Target, a ChrR-like cupin domain-containing protein: MNPQPATPRFSCADAQALPWTPSACASGVQIKNLGKANGRAMQLVRFEPGTVFPNHLHTGPEFIYMLEGEAVQNGQRLLPGWVGIAEAGTVENGFRSDTGCVFLLTYDVAQRFC

Starting design, a 94-residue minibinder: SFREELKEALQRVIDELEQAKNADEKLYDELVSLEERLFGEEGMSPEKMAKLISRIQERIEELLEGISEEDRRRVEKALLEFKEVLIDHGFKPN

Predicted complex (target, then binder):
């Protein structure tokens, strides 16, 4: 069985028109898939007020950009415009949002999920 | 449905691992056991399902370490497709 290689494509979308979907990973978390290509992915993530994300090991790099609201990640307060960078091998301890927030997340598809 | 898509994608990973030379037999049996738990239990909570899926990913990664580069490429292609099903259905990287 020899699947044909996909033809490279250019695509775009209006993120405001894409749906929010409850995350399987944690209560109070929703995701919006923005796109995937060549082993990389981009999502918006929304935490409802009071959300605490489960502690976990990052098996690949993760980059976040805070868009709305605020959160605390590993003791660091992230306000709109702040970035968070987790290298592979770091442990997430204490990622939460009392007020709720929305951030952009990029990551490698080869990473471990939930 | 999500369940059908996930089962089909995981089965492709398992099939590629079955064909791989030198795959760790004990880890392979553990992977198959996890698959049976994931799809054999009705009414599984989202939290329990997510934990099983995380363990499944870990076992596949461990199995990849012991096989040839050619076999690894085939398994990794199937694994990528499995992870894309997870992404499409609300999974977030850990």
């Amino acid at each position: 069985m020899n699947p044909q290689p996909a033809t490279p494509r250019f695509s775009c979308a209006d993120a405001q028109a894409l749906p929010w979907t409850p995350s399987a990973c944690a209560s109070g978390v929703q995701i919006k898939n923005l796109g995937k290509a060549n082993g990389r992915a981009m999502q918006l993530v929304r935490f409802e007020p009071g959300t605490v994300f489960p502690n976990h090991l990052h098996t690949g790099p993760e980059f976040i950009y805070m868009l709305e609201g605020e959160a605390v990640q590993n003791g660091q307060r992230l306000l709109p415009g702040w970035v968070g960078i987790a290298e592979a091998g770091t442990v997430e301890n204490g990622f939460r949002s009392d007020t709720g927030c929305v951030f952009l997340l990029t990551y490698d598809v080869a990473q471990r999920f939930c | 449905s999500f369940r059908e898509e996930l089962k089909e994608a995981l089965q492709r990973v398992i099939d590629e691992l079955e064909q791989a030379k030198n795959a760790d037999e004990k880890l392979y049996d553990e992977l198959v056991s996890l698959e049976e738990r994931l799809f054999g239990e009705e009414g599984m909570s989202p939290e329990k399902m997510a934990k099983l899926i995380s363990r499944i990913q870990e076992r596949i990664e461990e199995l990849l370490e012991g096989i040839s580069e050619e076999d690894r490429r085939r398994v990794e292609k199937a694994l990528l497709e499995f992870k894309e099903v997870l992404i499409d259905h609300g999974f977030k990287p850990n």

The site combined target strand residues, including N33, K36, Q43, H56 and Y107, with a loop around A24 and the C-terminal tail, V109 to C114. The binder approached it with helix 3, helix 4 and its own terminal loop, G90 to N94.

All structures were computed, and changes in binding reflect a prediction model's assessment of each interface rather than measurements. Each variant was built on and compared with the baseline, the best design up to that point.

## Variant 1: K77->E

The K77->E variant was predicted to bind the target about as well as the starting design. Neither lysine nor glutamate made a lasting target contact from this helix 4 position, which probably explains why reversing the charge mattered so little. K77 was retained.

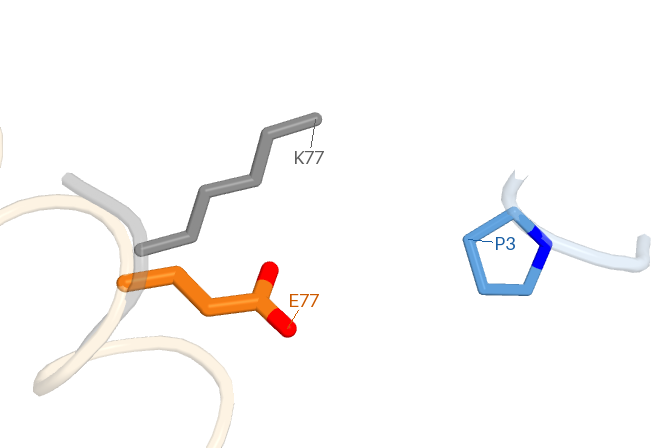
K77->E near target P3, with the old side chain gray, the new one orange and target residues blue. Each close-up shows one of several predicted models, with close polar atoms joined by dashes; the description keeps to bonds found in a majority of the models.

## Variant 2: P93->N

Logged P93->N. Predicted affinity for the target: maintained. In the terminal loop, proline had rested against target E62, L105, Y107, Q111 and F113, whereas asparagine met F53, H56 and C114. Nearby backbone hydrogen bonds also rearranged, suggesting an alternative fit of similar quality. Proline stayed.

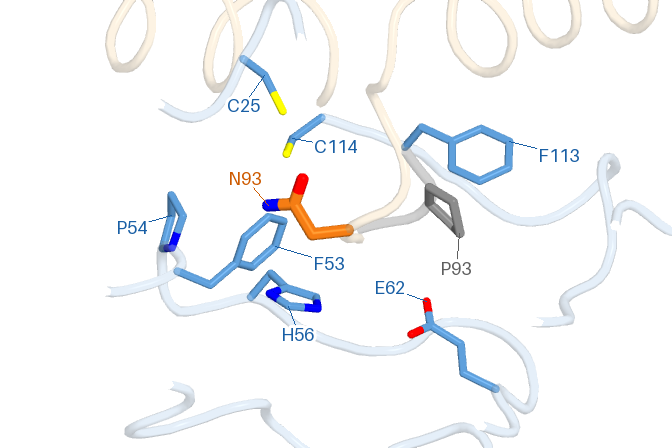
P93->N with target residues including F53, H56, E62, F113 and C114.

## Variant 3: E58->W

E58->W yielded a binder expected to grip the target about as firmly as the baseline. Both side chains lay against target R112 from helix 3. An indole can stack on arginine, but it reached no additional partner here, and the mutation was dropped.

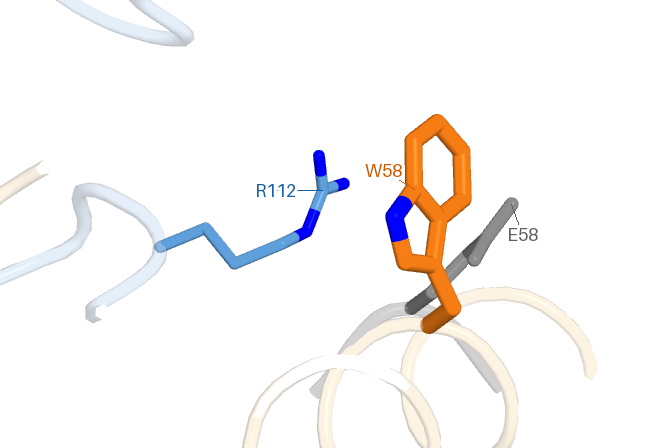
E58->W beside target R112.

## Variant 4: I87->R and D88->Y

Introducing I87->R and D88->Y lowered predicted affinity. On helix 4, I87 had nestled among target K36, Y107, V109 and F113, while D88 formed a salt bridge with K36. The variant could not be placed reliably, so its contacts were unknown. Putting a positive charge near K36 while removing its acidic partner was plausibly unfavorable, but the two effects could not be separated. Neither mutation was kept.

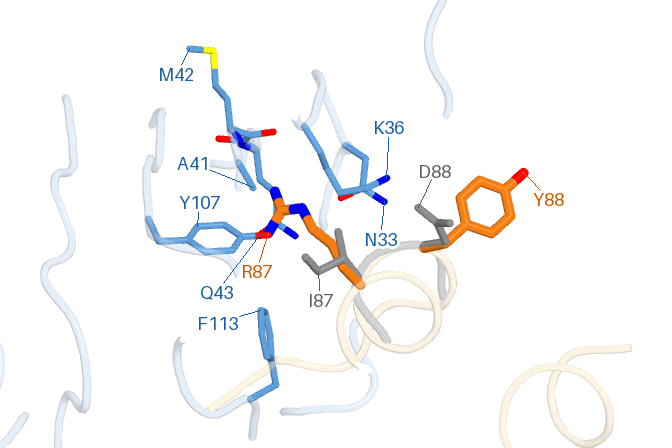
I87->R and D88->Y, laid onto the earlier design's pose, with target residues including N33, K36, Y107 and F113.

## Variant 5: Q57->S

The Q57->S variant was predicted to bind the target worse. From helix 3, glutamine had lain against target R112 and F113 and hydrogen-bonded to the F113 backbone. Serine was probably too short to do both jobs, although the variant's placement was too uncertain to confirm this. Q57 remained.

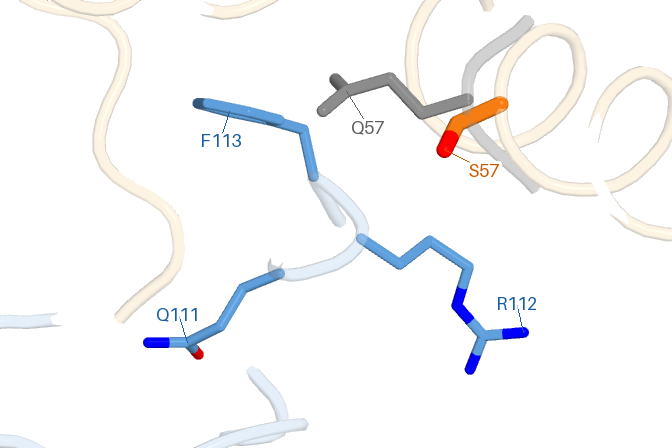
Q57->S with target Q111, R112 and F113.

## Variant 6: P46->K

Logged P46->K. Predicted affinity for the target: maintained. Proline, early in helix 3, had only grazed target A24. Lysine reached A24 and C25 and hydrogen-bonded to the S23 backbone. These additions brought no clear benefit, perhaps because ordering a flexible side chain has its own cost. The baseline stood.

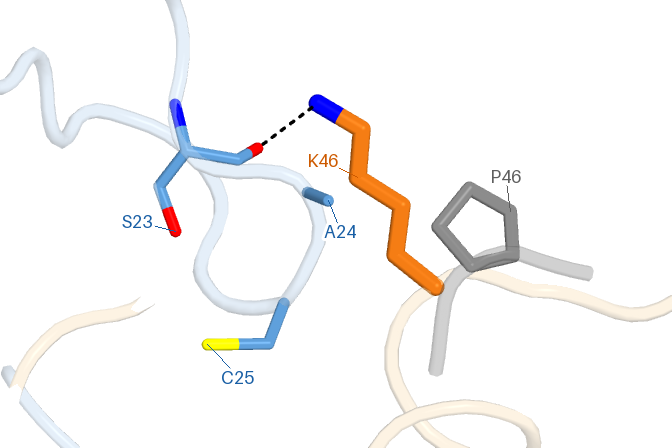
P46->K with target S23, A24 and C25.

## Variant 7: L86->M

L86->M yielded a binder expected to grip the target more firmly. Leucine on helix 4 had scarcely reached target F113, whereas methionine settled against it. The longer, unbranched side chain likely closed a gap beside the ring. Binder A50 and I53 also gained contacts with target C25 and C114, respectively, though binder G90 lost its backbone bond to target A24. This became the baseline.

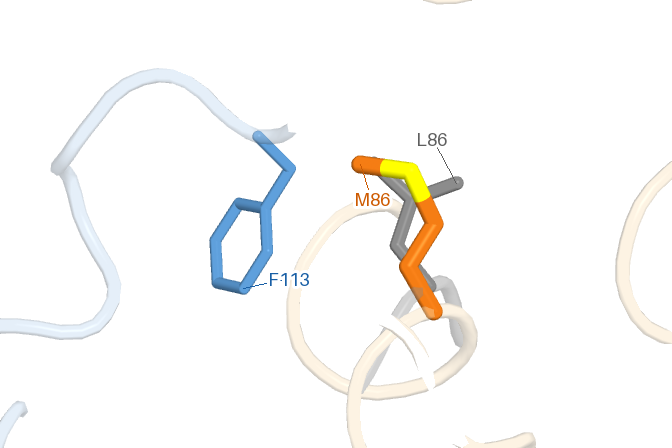
L86->M beside target F113.

## Variant 8: I87->Q

Introducing I87->Q lowered predicted affinity. Glutamine kept the backbone bond to target N33 and the contact with F113, but exchanged isoleucine's packing against K36, Y107 and V109 for hydrogen bonds to K36 and Y107. The pocket appeared to value nonpolar bulk over polar partners, consistent with the earlier arginine-containing variant. Isoleucine was retained.

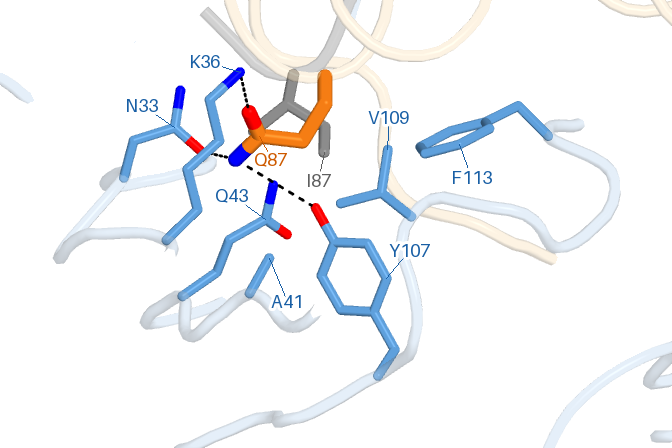
I87->Q with target residues including N33, K36, Y107, V109 and F113.

## Variant 9: K92->I

The K92->I variant was predicted to bind the target better. Lysine had extended from the terminal loop among target I31, V45, F53, F103 and L105. Isoleucine touched just I31 and F53 and preserved the backbone bond with C114. Despite its shorter reach, it probably helped by removing a charge from hydrophobic surroundings. Binder G90 also regained its bond to target A24. I92 was carried forward.

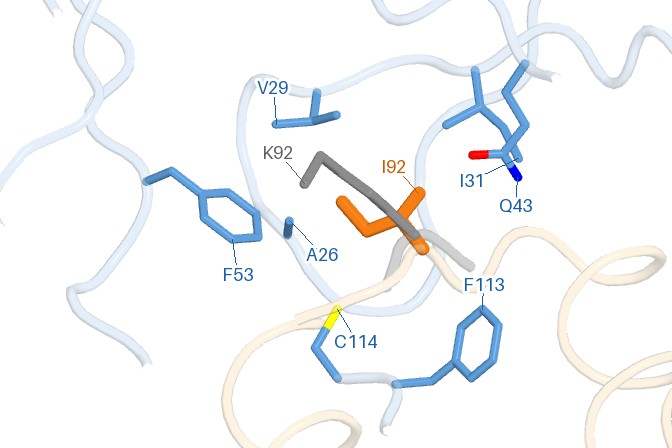
K92->I with target residues including I31, F53 and C114.

## Variant 10: E25->R

Logged E25->R. Predicted affinity for the target: maintained. This helix 2 position lay away from the interface with either side chain. A salt bridge between binder E58 and target R112 disappeared without evident cost. The mutation was not adopted.

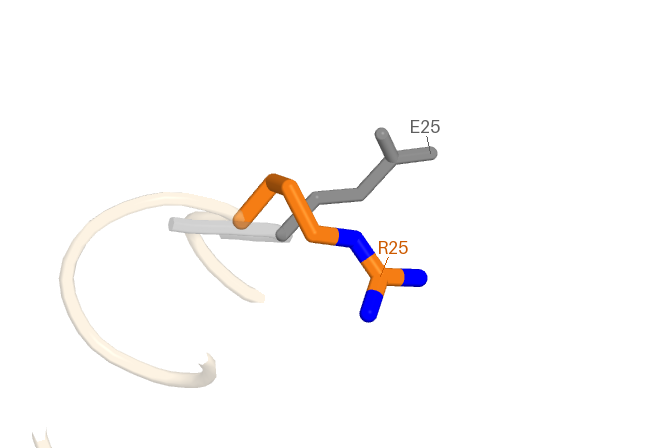
E25->R, with no target residue close enough to be drawn.

## Variant 11: D88->W and N94->A

D88->W with N94->A yielded a binder expected to grip the target less firmly. Tryptophan gave up the salt bridge with target K36 and contacted N33 instead. At the binder's terminus, alanine still touched target H56 but lacked the backbone bonds that N94 had made with H56 and R112. Either change could have caused the decline, and both were discarded.

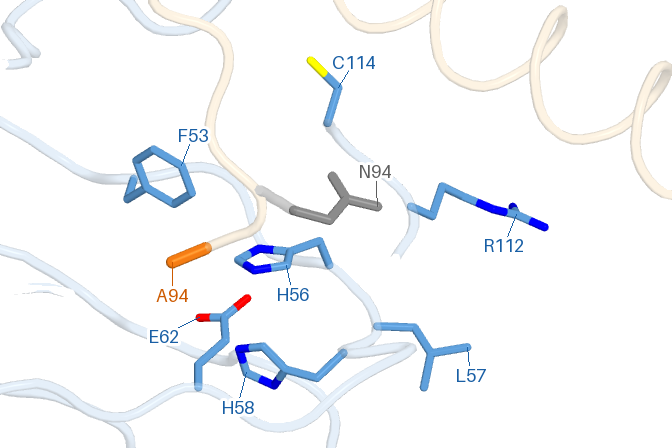
N94->A with target residues including H56, R112 and C114.

## Variant 12: I92->Y

Introducing I92->Y lowered predicted affinity. Tyrosine kept the contact with target F53 and reached A26, but lost both the contact with I31 and the backbone bond with C114. The large, hydroxyl-bearing ring may have fitted poorly enough to displace the binder's loop. I92 stayed.

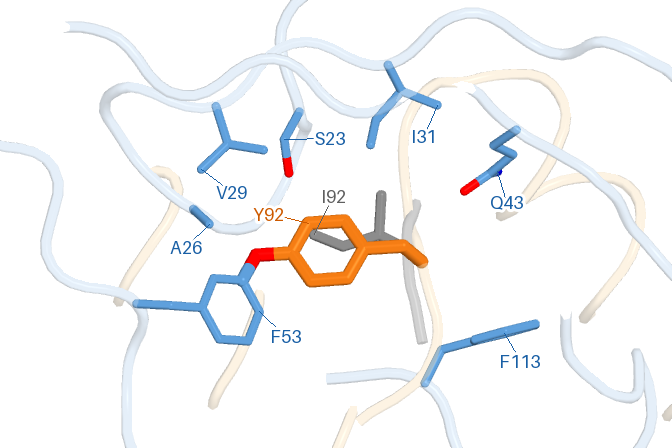
I92->Y with target residues including A26, I31 and F53.

## Variant 13: L80->F and V85->A

The variant carrying L80->F and V85->A, both on helix 4, was predicted to bind the target better. Phenylalanine kept leucine's contact with target V109 and added G39, where the absence of a side chain leaves room for a ring. Position 85 had no persistent target contact before or after. The new packing offered a plausible explanation, but neither mutation was tested alone. Both entered the baseline.

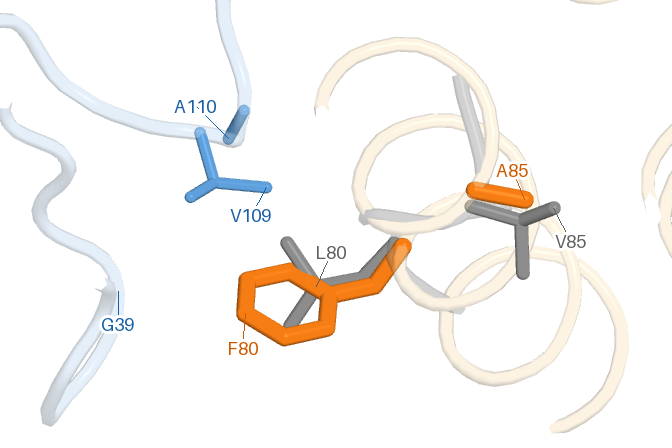
L80->F and V85->A with target G39, V109 and A110.

## Variant 14: I53->Y

Logged I53->Y. Predicted affinity for the target: sharply worsened. Isoleucine on helix 3 had only brushed target F113 and C114, and tyrosine held no stable contact. Along the same helix, P46, E47 and E61 lost their respective interactions with target A26, S27 and R112. The bulky ring may have disturbed how the whole helix sat. I53 was retained.

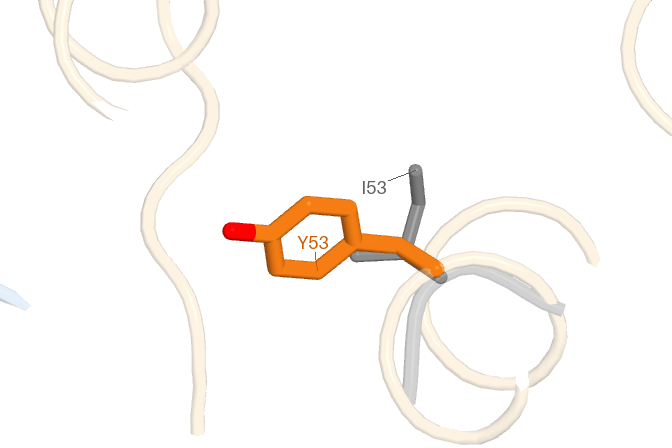
I53->Y, with the old binder laid onto the new pose and no target residue close enough to be drawn.

## Variant 15: N94->G

N94->G yielded a binder expected to grip the target about as firmly as the baseline. Glycine lost asparagine's packing against target H56 and C114 and its hydrogen bond to C114, but preserved the backbone bonds with H56 and R112. The main chain therefore seemed to matter more than the side chain here. The baseline kept N94.

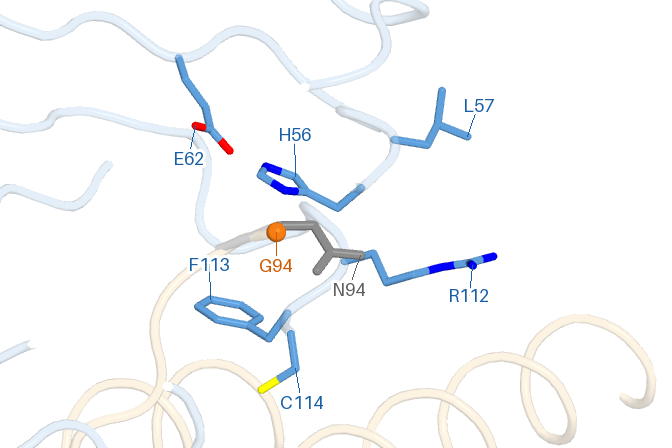
N94->G with target residues including H56, R112 and C114.

## Variant 16: A50->M and M86->V

Introducing A50->M and M86->V greatly lowered predicted affinity. On helix 3, M50 kept alanine's contact with target C25 and added F113, which V86 still touched from helix 4. However, binder K83 lost its hydrogen bond to target Q111, and binder I87 lost its interactions with target N33 and K36. Redistributing bulk around F113 may have shifted helix 4, though neither mutation could be singled out. Both were dropped.

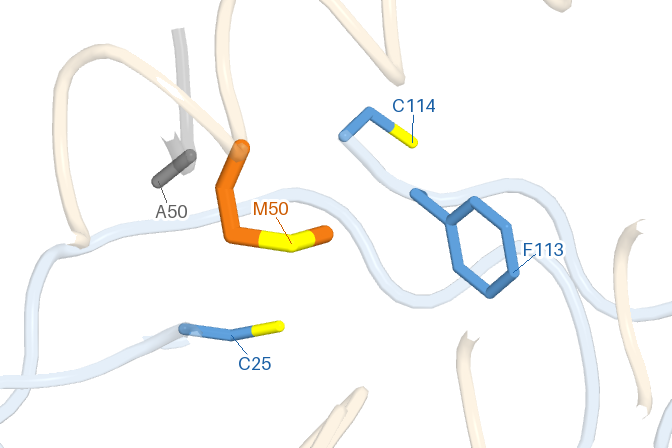
A50->M with target C25, F113 and C114.

## Variant 17: H89->Y

The H89->Y variant was predicted to bind the target better. Histidine at the end of helix 4 had made only glancing contact with target A24, while tyrosine lay against it. The larger ring probably covered this small nonpolar residue more fully. Binder I53 and I92 also gained contact with target C114, and binder F91 with target F113. This became the baseline.

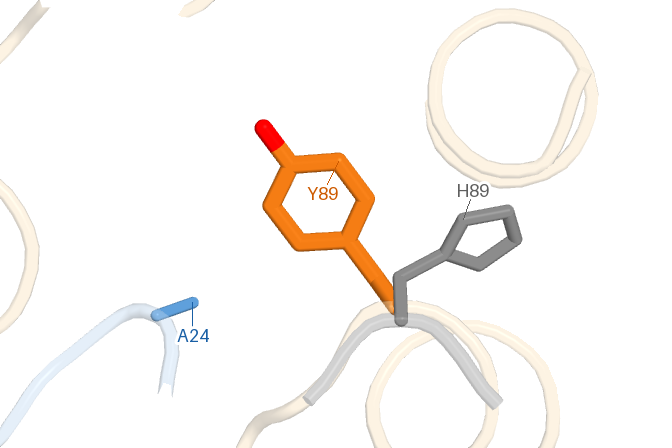
H89->Y beside target A24.

## Variant 18: I92->P

Logged I92->P. Predicted affinity for the target: worsened. Proline preserved the backbone bond with target C114 but traded packing against F53 and C114 for C25. Binder G90, F91 and N94 lost their respective hydrogen bonds to target S23, Q43 and C114. Proline's constrained backbone likely distorted the loop, and isoleucine was kept.

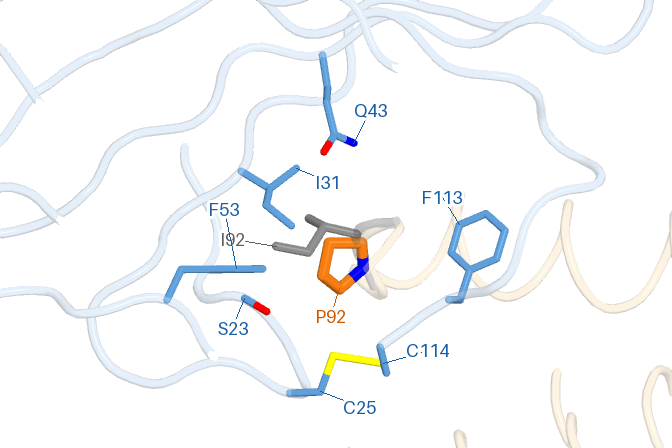
I92->P with target residues including S23, C25, Q43, F53 and C114.

## Final design

The best design overall was variant 17, carrying L80->F, V85->A, L86->M, H89->Y and K92->I. It was predicted to bind far better than the starting design, and its interface was modelled with confidence.

Final sequence: SFREELKEALQRVIDELEQAKNADEKLYDELVSLEERLFGEEGMSPEKMAKLISRIQERIEELLEGISEEDRRRVEKALFEFKEAMIDYGFIPN

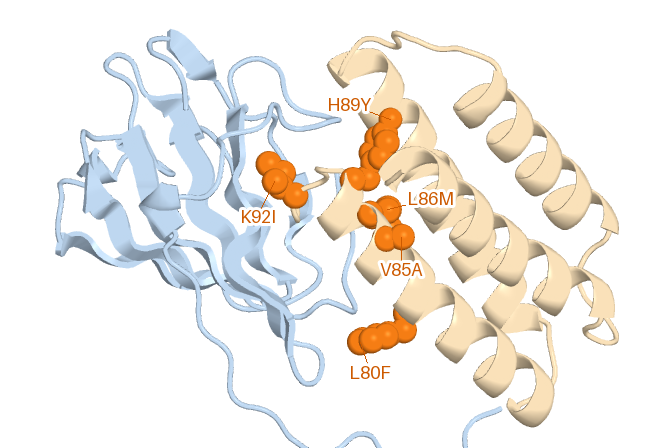
The final complex, with the target pale blue, the binder pale orange and side chains that differ from the start shown as orange spheres.

## What the target wanted

The predictions favored a binder that enclosed the target's tail, especially F113, while threading its own terminal loop into the site through backbone hydrogen bonds. Around target F113, the preferred binder residues were a long polar glutamine at 57, a flexible methionine at 86 and a nonpolar isoleucine at 87. Position 92 suited a compact aliphatic side chain against target F53, with isoleucine outperforming lysine, tyrosine and proline.

Aromatic rings were favored at binder position 89, over target A24, and probably at 80, over target G39 and V109. Keeping binder D88 opposite target K36 and a small residue at 50 looked prudent, although both were changed only in paired mutations. The substitutions tried singly at binder positions 25, 46, 58, 77, 93 and 94 made little difference.

The predictions argued against shortening Q57, making position 87 polar, placing a bulky ring at 53 or 92, or constraining the loop with proline at 92. Added contacts alone were a poor guide, since several variants gained them while losing hydrogen bonds or packing elsewhere.